# Fitting a minibinder to a DUF4145 domain

The surface covered by this 71-residue minibinder is mostly helical, with alanines and leucines, a few charged side chains, and loops carrying methionine and phenylalanine. It belongs to a DUF4145 domain-containing protein from Actinomycetes.

Target: MPDAIAAAASEGYECRSIGALRGAALLARAVIEATAKAKDIKSGNLQSKIDALHERGLIREHVKEAAHEARFFGNDMAHGDFEVEVDVDSADEVLVIMDEVLNDVFQSPARTERLKQSREARKIIAEIDAAAEMRAIEGATDQPGG

Starting binder: DDFLDDLRDYWEDVDRRATRRTRRRFRRIRRRNGGSSEEIDRQYRRALRYIPRVVRRGYRTIAWLYHELNN

Structure prediction before any mutation:
Amino acid sequence: MPDAIAAAASEGYECRSIGALRGAALLARAVIEATAKAKDIKSGNLQSKIDALHERGLIREHVKEAAHEARFFGNDMAHGDFEVEVDVDSADEVLVIMDEVLNDVFQSPARTERLKQSREARKIIAEIDAAAEMRAIEGATDQPGG
Amino acid sequence: DDFLDDLRDYWEDVDRRATRRTRRRFRRIRRRNGGSSEEIDRQYRRALRYIPRVVRRGYRTIAWLYHELNN
């Protein structure tokens, strides 16, 4: 898997970890487009690139169908549109679809790299949460007065 | 450019919200611990460094892609 694609996929997970949901979704779309470009599919819109990936046998049919669902998030950089909000479930779904595309196109190396990226992002959050798990840490107002 | 202005505003808002959430969380942590500690301070600083790093990279990458698609 090309380093630039791996880096962009990692950025998608980093954005997710801080609540940048629209940013994560846009990066996931960008990774799919870059993957098509890495396979010499350079022209057309995102829809035609997903179709071309499938026609060349690079992604399975259910991955193509899932990637088309991700395409419908409504944000379109080509038209200067950045107004569509993305909820957590949608951002997480798009990141999973990005991983499925990477896995199909690049096989086992893409799966291993995806797991590393996800672990790194979760590790940072877990380390922050570990400070919250020190015995003086509570998520509510149950601390004794004074 | 309207898109780039909106993008900058978005990422500034992400930074502000994530930072505020982190500060609020660590205030709560310190209160329950009876004050700060070296561990608490280290994790607080780590969180405050991580947020702007992610924001800066996300802005740069998306701004670059926007230019590639429209220029």

All structures and outcomes here are computed predictions about the interface, not measurements. Each mutant is made from, and compared with, the best binder so far, called the template.

## Across the two binder helices

Does Y10V/R25F/F26L/I29W bind better or worse than the template? Far worse, by prediction. In the template, binder Tyr10 hydrogen-bonds to the target backbone at Leu21, Arg22 and Gly23, which valine cannot do. The other mutated residues meet the target from Ile128 to Ala132. The mutant has no reliable placement, so blame cannot be assigned.

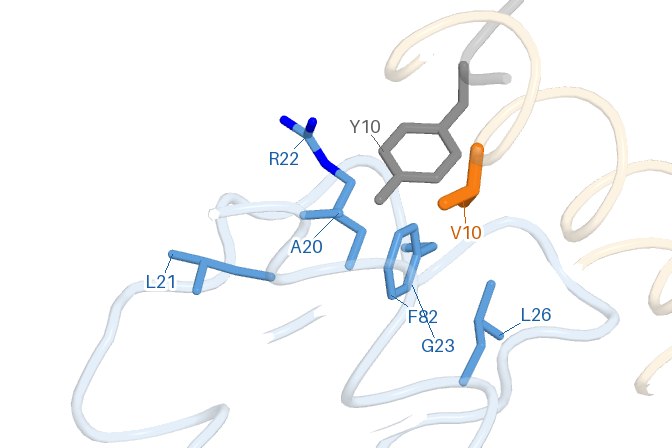
Y10V near target Arg22, Gly23 and Phe82, with the old side chain gray, the new one orange and target residues blue. Each close-up shows one of several predicted models, with close polar atoms joined by dashes; the text goes by what most predictions agree on, which may be fewer bonds.

Is I51F worth making? Probably not; binding is predicted to fall steeply. Binder Ile51, on the second helix, only grazes target Ile18, yet phenylalanine leaves the complex without a dependable model. The ring may be too bulky, though the contacts do not establish that.

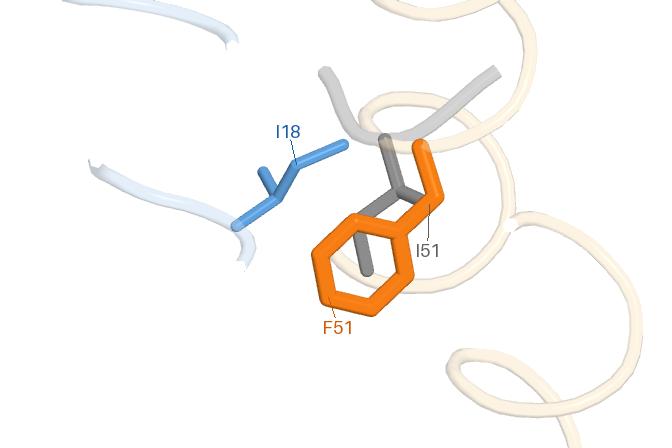
I51F beside target Ile18.

Does F3N/E39Q/Y66H/L69M do anything to binding? Not really; it is predicted to be neutral. Binder Asn3 gives up most of the old ring's packing on target Met77, Gly80 and Phe82, while binder His66 moves from Met77 to Phe82, perhaps compensating. Positions 39 and 69 contribute little contact before or after. The binder shifts, and the template stays.

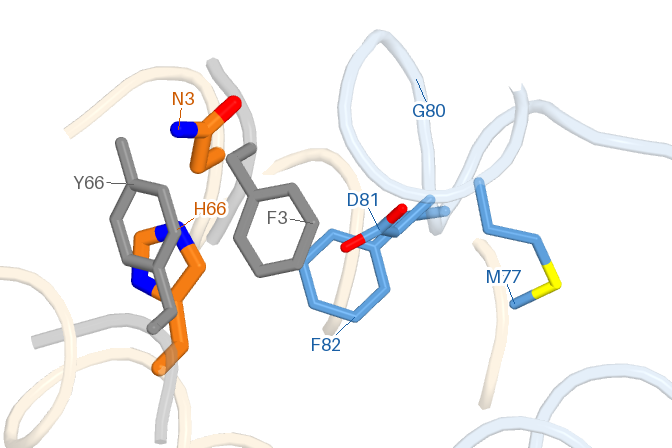
F3N and Y66H near target Met77, Gly80 and Phe82.

Is binding better or worse with R28K/R31Q/Q43E/L65M? Neither; modelled binding looks about equal. Binder Met65 keeps leucine's contacts with target Ala30 and Met77 and adds Ala8. Position 43 leaves target Ala131, while 28 and 31 stay clear of the interface. The binder shifts and loses salt bridges to target Glu127 and Asp129, suggesting that these are dispensable.

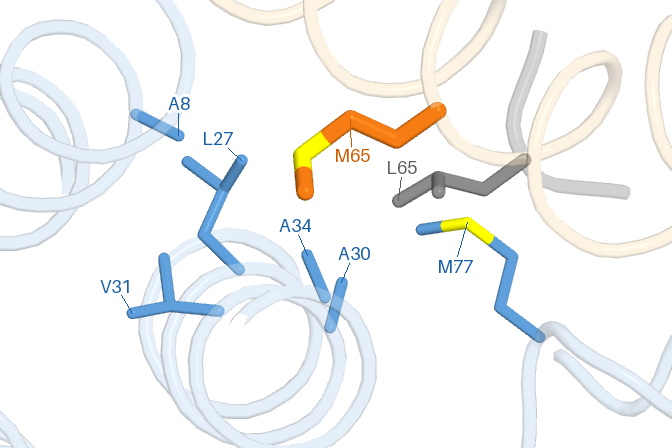
L65M among target Ala8, Ala30 and Met77.

## The second helix, from target Glu11 to Ile18

Would Y50Q/R57Y be worthwhile? Probably not; weaker binding is predicted. Binder Tyr50 hydrogen-bonds to target Ser17 and rests on Ile18 and Ile124, all of which glutamine loses. Uncharged Tyr57 forfeits the binder's salt bridge to target Glu14, although binder Arg53 takes it over as the binder shifts. Either mutation could be responsible.

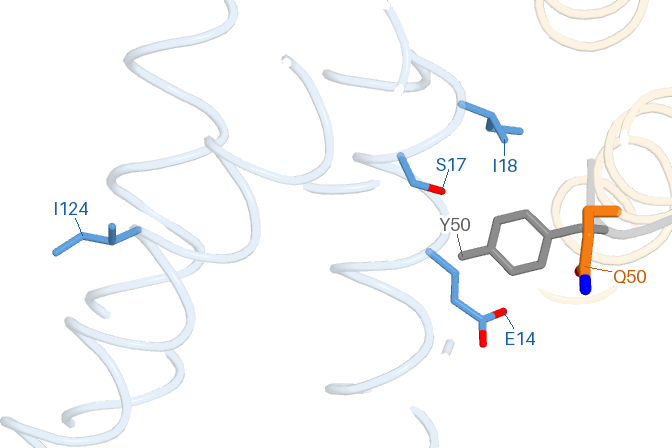
Y50Q near target Ser17, Ile18 and Ile124.

Does G58A affect binding at all? Yes, it is predicted to strengthen it. Both glycine and alanine only brush target Glu11 and Cys15, so contacts do not explain the gain. Alanine favors helices more than glycine does and may steady the binder's second helix. This mutant becomes the template.

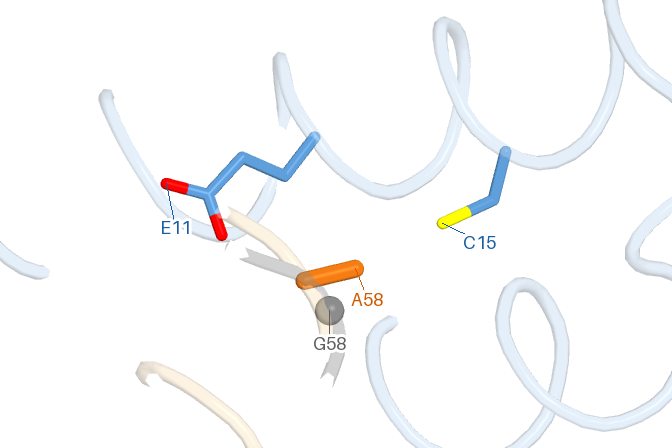
G58A facing target Glu11 and Cys15.

How does Y50N compare with the template? It is predicted to bind less well. Asparagine loses the hydrogen bond to target Ser17 and hardly reaches Ile18. It is probably too short to do tyrosine's job.

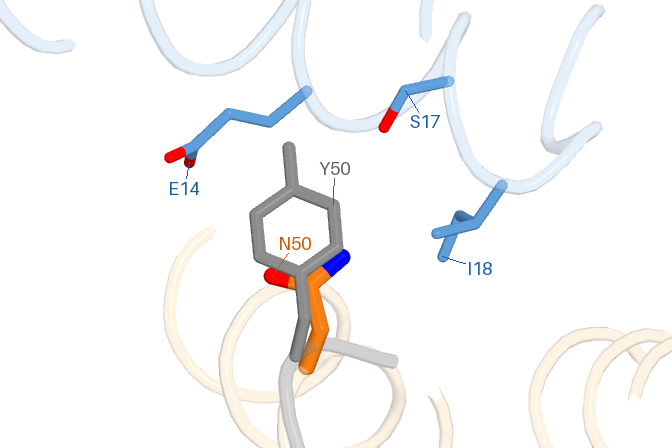
Y50N beside target Ser17 and Ile18.

## The first helix, near target Arg22 and Phe82

Is F3Y/Y10A worth adopting? Probably not; a large drop in binding is predicted. Binder Tyr3 trades contact with target Gly80 and Phe82 for Ala78 and a hydrogen bond to the Met77 backbone. Binder Ala10 still touches target Phe82 but loses tyrosine's backbone hydrogen bonds. This pair alone cannot separate the effects.

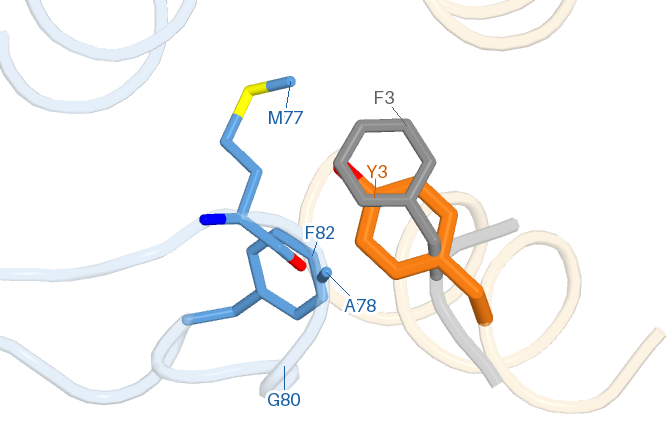
F3Y near target Met77, Ala78 and Phe82, with the old binder overlaid on the new pose.

Does D6R/Y10L change binding? Yes, it is expected to weaken it. Binder Arg6 removes a negative charge close to target Glu83 and leans on Phe82. Leucine at 10 keeps contact with target Arg22 and Phe82 but has no hydroxyl for the backbone. New salt bridges elsewhere apparently fail to compensate.

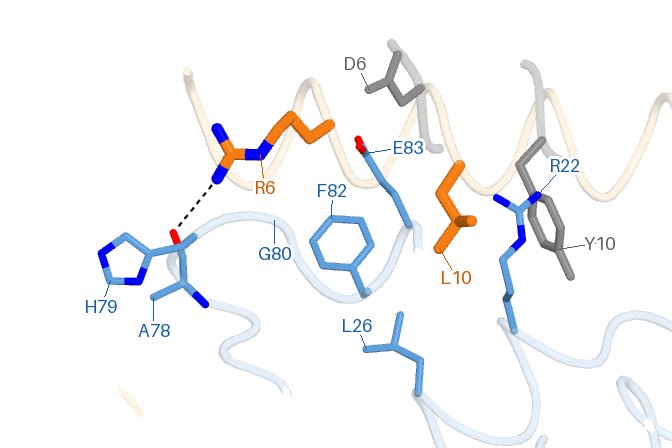
D6R and Y10L near target Arg22, Phe82 and Glu83.

## Both helices and their connecting loop

Is R21A/S36A/I62L/W64F better or worse for binding? Better, as modelled. Binder Leu62 keeps contact with target Leu26 and Leu27 but leaves Met77, and binder Phe64 just reaches target Ala4. Position 21 loses a hydrogen bond to the target's Ile18 backbone, and loop position 36 remains out of contact. Binder Leu69 now rests on target Glu33 and Lys37, possibly reflecting better seating of the helix end. No mutation can be credited alone, and all four enter the template.

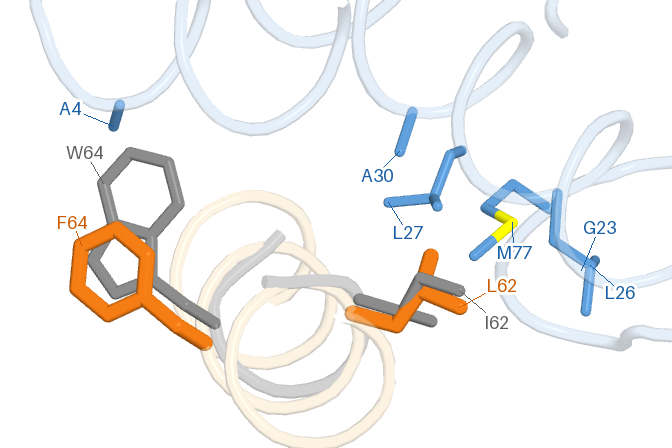
I62L and W64F near target Ala4, Leu26 and Leu27, with the old binder overlaid on the new pose.

Is Y44L/Y50R worth it? Not for binding; no change is expected. Binder position 44 stays off the target. Arginine at 50 loses the packing on target Ile18 but keeps the Ser17 hydrogen bond. Since glutamine and asparagine lose that bond, reaching Ser17 may matter more than having a ring.

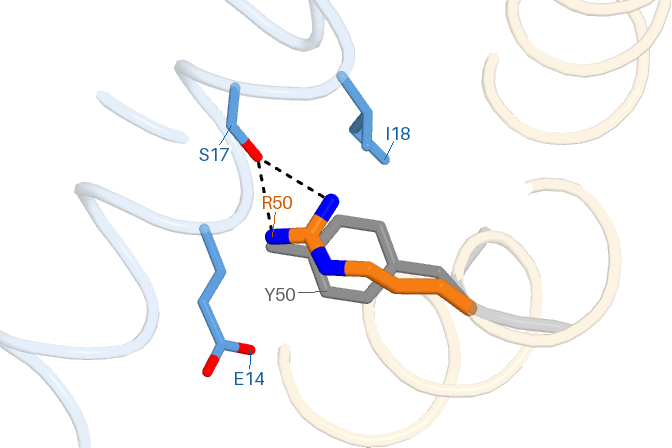
Y50R beside target Ser17 and Ile18.

Does F3W/Y10E/R25H/F64M have any effect? Yes, predicted binding weakens greatly. Binder Glu10 forms a salt bridge with target Arg22 but loses the backbone hydrogen bonds, and binder Trp3 moves to target Leu26 and His79. Neither His25 nor Met64 of the binder holds the target. A complementary charge does not rescue this combination.

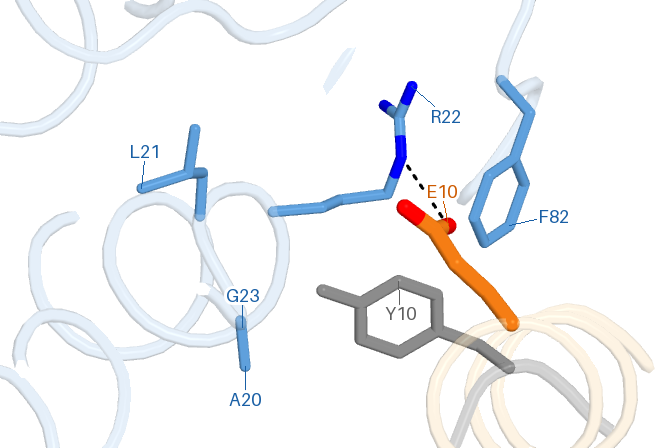
Y10E near target Arg22, Gly23 and Phe82.

## The ends of the binder and its central contacts

Does F3Y/L65F hold the target more or less tightly than the template does? More tightly, by prediction. Binder Leu65 rests on target Ala30, whereas phenylalanine spans Ala4, Ala8, Ala30 and Ala34. Such small side chains plausibly leave room for a ring. Binder Tyr3 retains only target Phe82, so L65F is the likelier contributor, although it is not tested alone. Both mutations join the template.

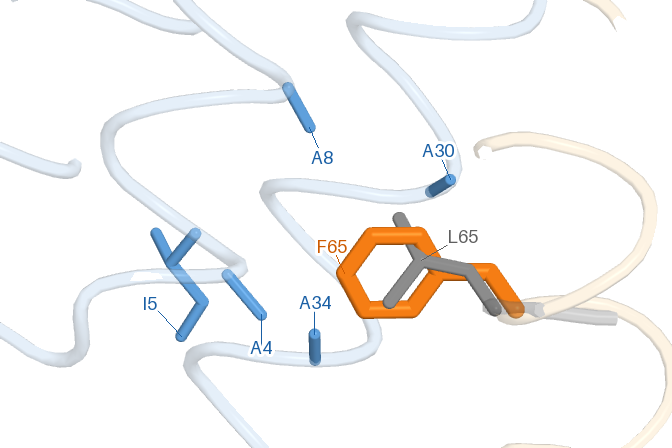
L65F among target Ala4, Ala8, Ala30 and Ala34.

Is I51V worthwhile? Not for binding, which is expected to hold steady. Valine skims target Ile18 just as isoleucine does. Together with I51F, this suggests that the position tolerates trimming better than added bulk.

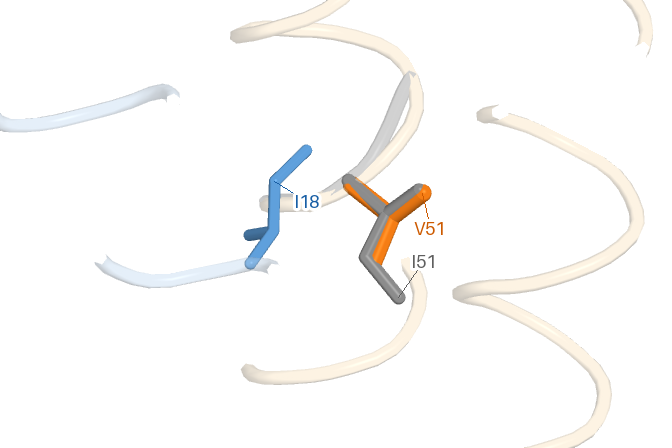
I51V beside target Ile18.

Does Y10A/Y50R alter binding? Yes, the model has it weakening. Binder Arg50 again keeps the bond to target Ser17 without packing on Ile18, while binder Ala10 loses target Arg22 and Gly23. The binder shifts, and its Trp11 leaves target Cys15 and Ala20. Y50R is tolerated in the earlier pair, so Y10A is the likelier cause.

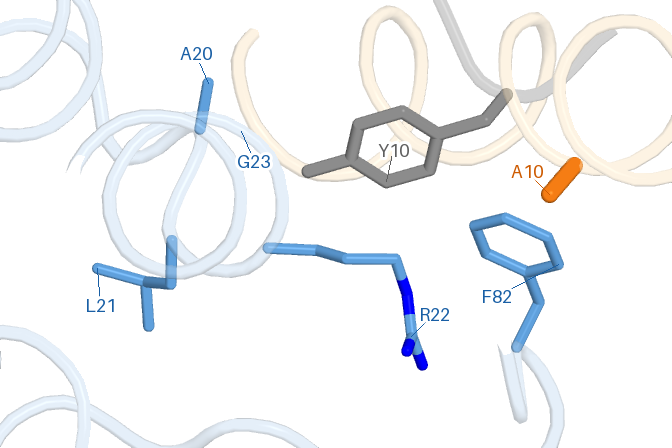
Y10A near target Arg22, Gly23 and Phe82.

Is binding better or worse with Y3F/Y10L/V14A/Y50R? Worse, as computed. Binder Phe3 regains target Met77 and binder Arg50 holds target Ser17, but binder Ala14 nearly loses target Ala20. Leucine at 10 packs on target Arg22, Phe73 and Phe82 without hydrogen-bonding, again suggesting that hydrophobic contact cannot replace the hydroxyl.

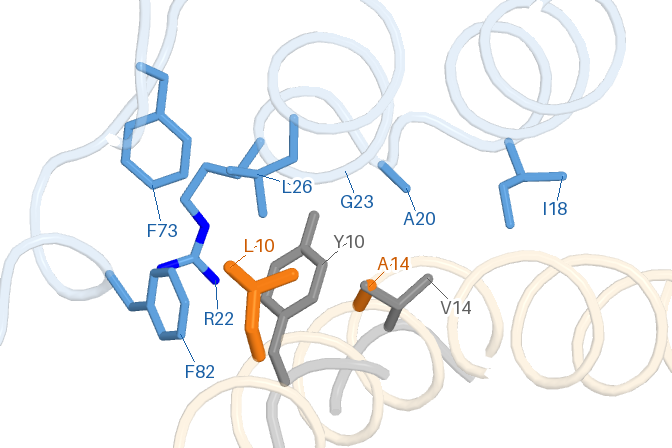
Y10L and V14A near target Ala20, Arg22, Phe73 and Phe82.

Would V14I/I51V pay off? Not in binding; no difference is expected. Binder Ile14 sits on target Ala20 as valine does, and position 51 still grazes target Ile18. These small hydrophobic exchanges preserve the local contacts, and the template stays.

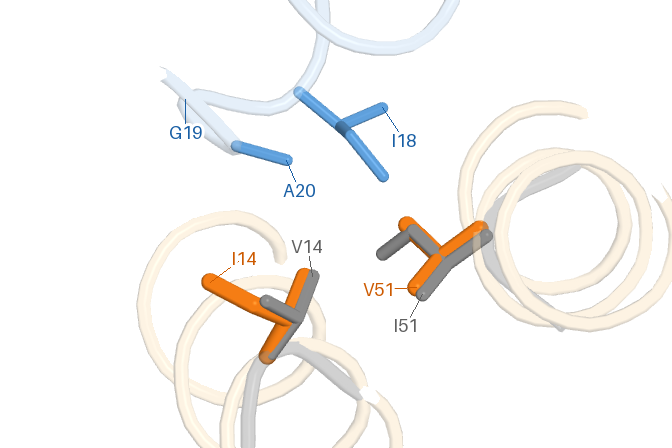
V14I and I51V near target Ile18 and Ala20.

Does Y10A alone do anything to binding? Yes, it sharply weakens predicted binding. The hydrogen bonds to the target's Arg22 and Gly23 backbone disappear, and neighboring binder Trp11 leaves target Cys15 and Ala20. Tyrosine thus seems both to anchor the helix and to position its neighbor. Why the loss is milder alongside Y50R is not clear from the contacts.

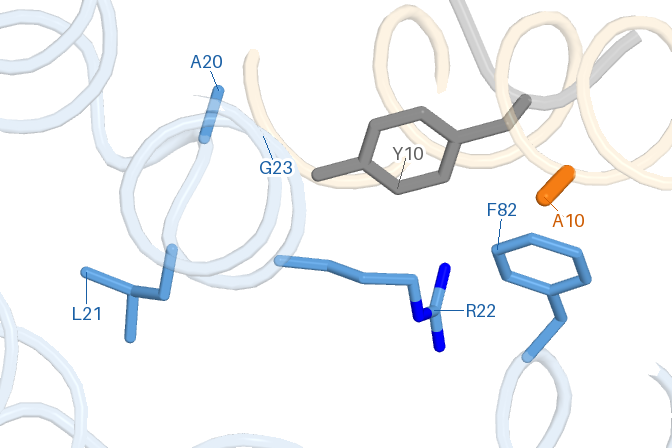
Y10A beside target Ala20, Arg22, Gly23 and Phe82.

## What this target wants from a binder

The best design carries F3Y/R21A/S36A/G58A/I62L/W64F/L65F. It has a confidently modelled interface and is predicted to bind far better than the starting binder.

Final binder: DDYLDDLRDYWEDVDRRATRATRRRFRRIRRRNGGASEEIDRQYRRALRYIPRVVRRAYRTLAFFYHELNN

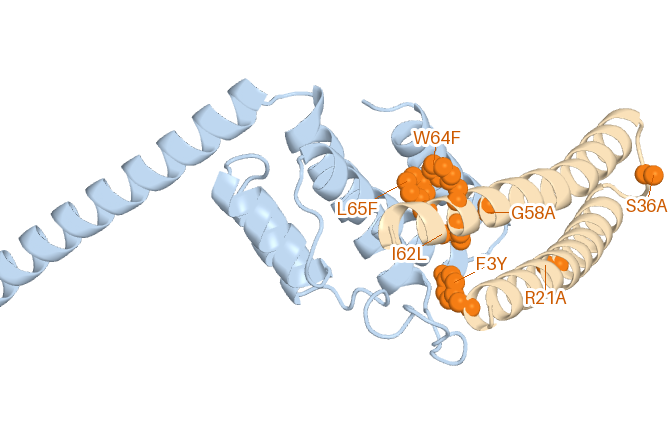
The final complex, with the target pale blue, the binder pale orange and side chains that differ from the start as orange spheres.

On the first helix, the predictions favor tyrosine at binder position 10, bonding to the target backbone at Arg22 and Gly23 and packing on Phe82. Every mutant that replaces it fares worse. Beside it, binder Trp11 covers target Cys15, Ala20 and Gly23, and valine or isoleucine suits position 14.

On the second helix, they favor a long hydrogen-bonding side chain at 50, tyrosine or arginine, to reach target Ser17. They also favor alanine over glycine at 58 and, probably, phenylalanine at 65 against the target's alanines. Binder Arg57 and Thr61 supply polar contacts to target Glu14 and Glu11, while binder Val54, Leu62 and Leu69 add packing, though none of these is tested alone.

The predictions argue against losing the hydroxyl at 10, a short side chain at 50 and a bulky ring at 51. Contacts with the target from Glu127 onward appear optional, since the final design does without them.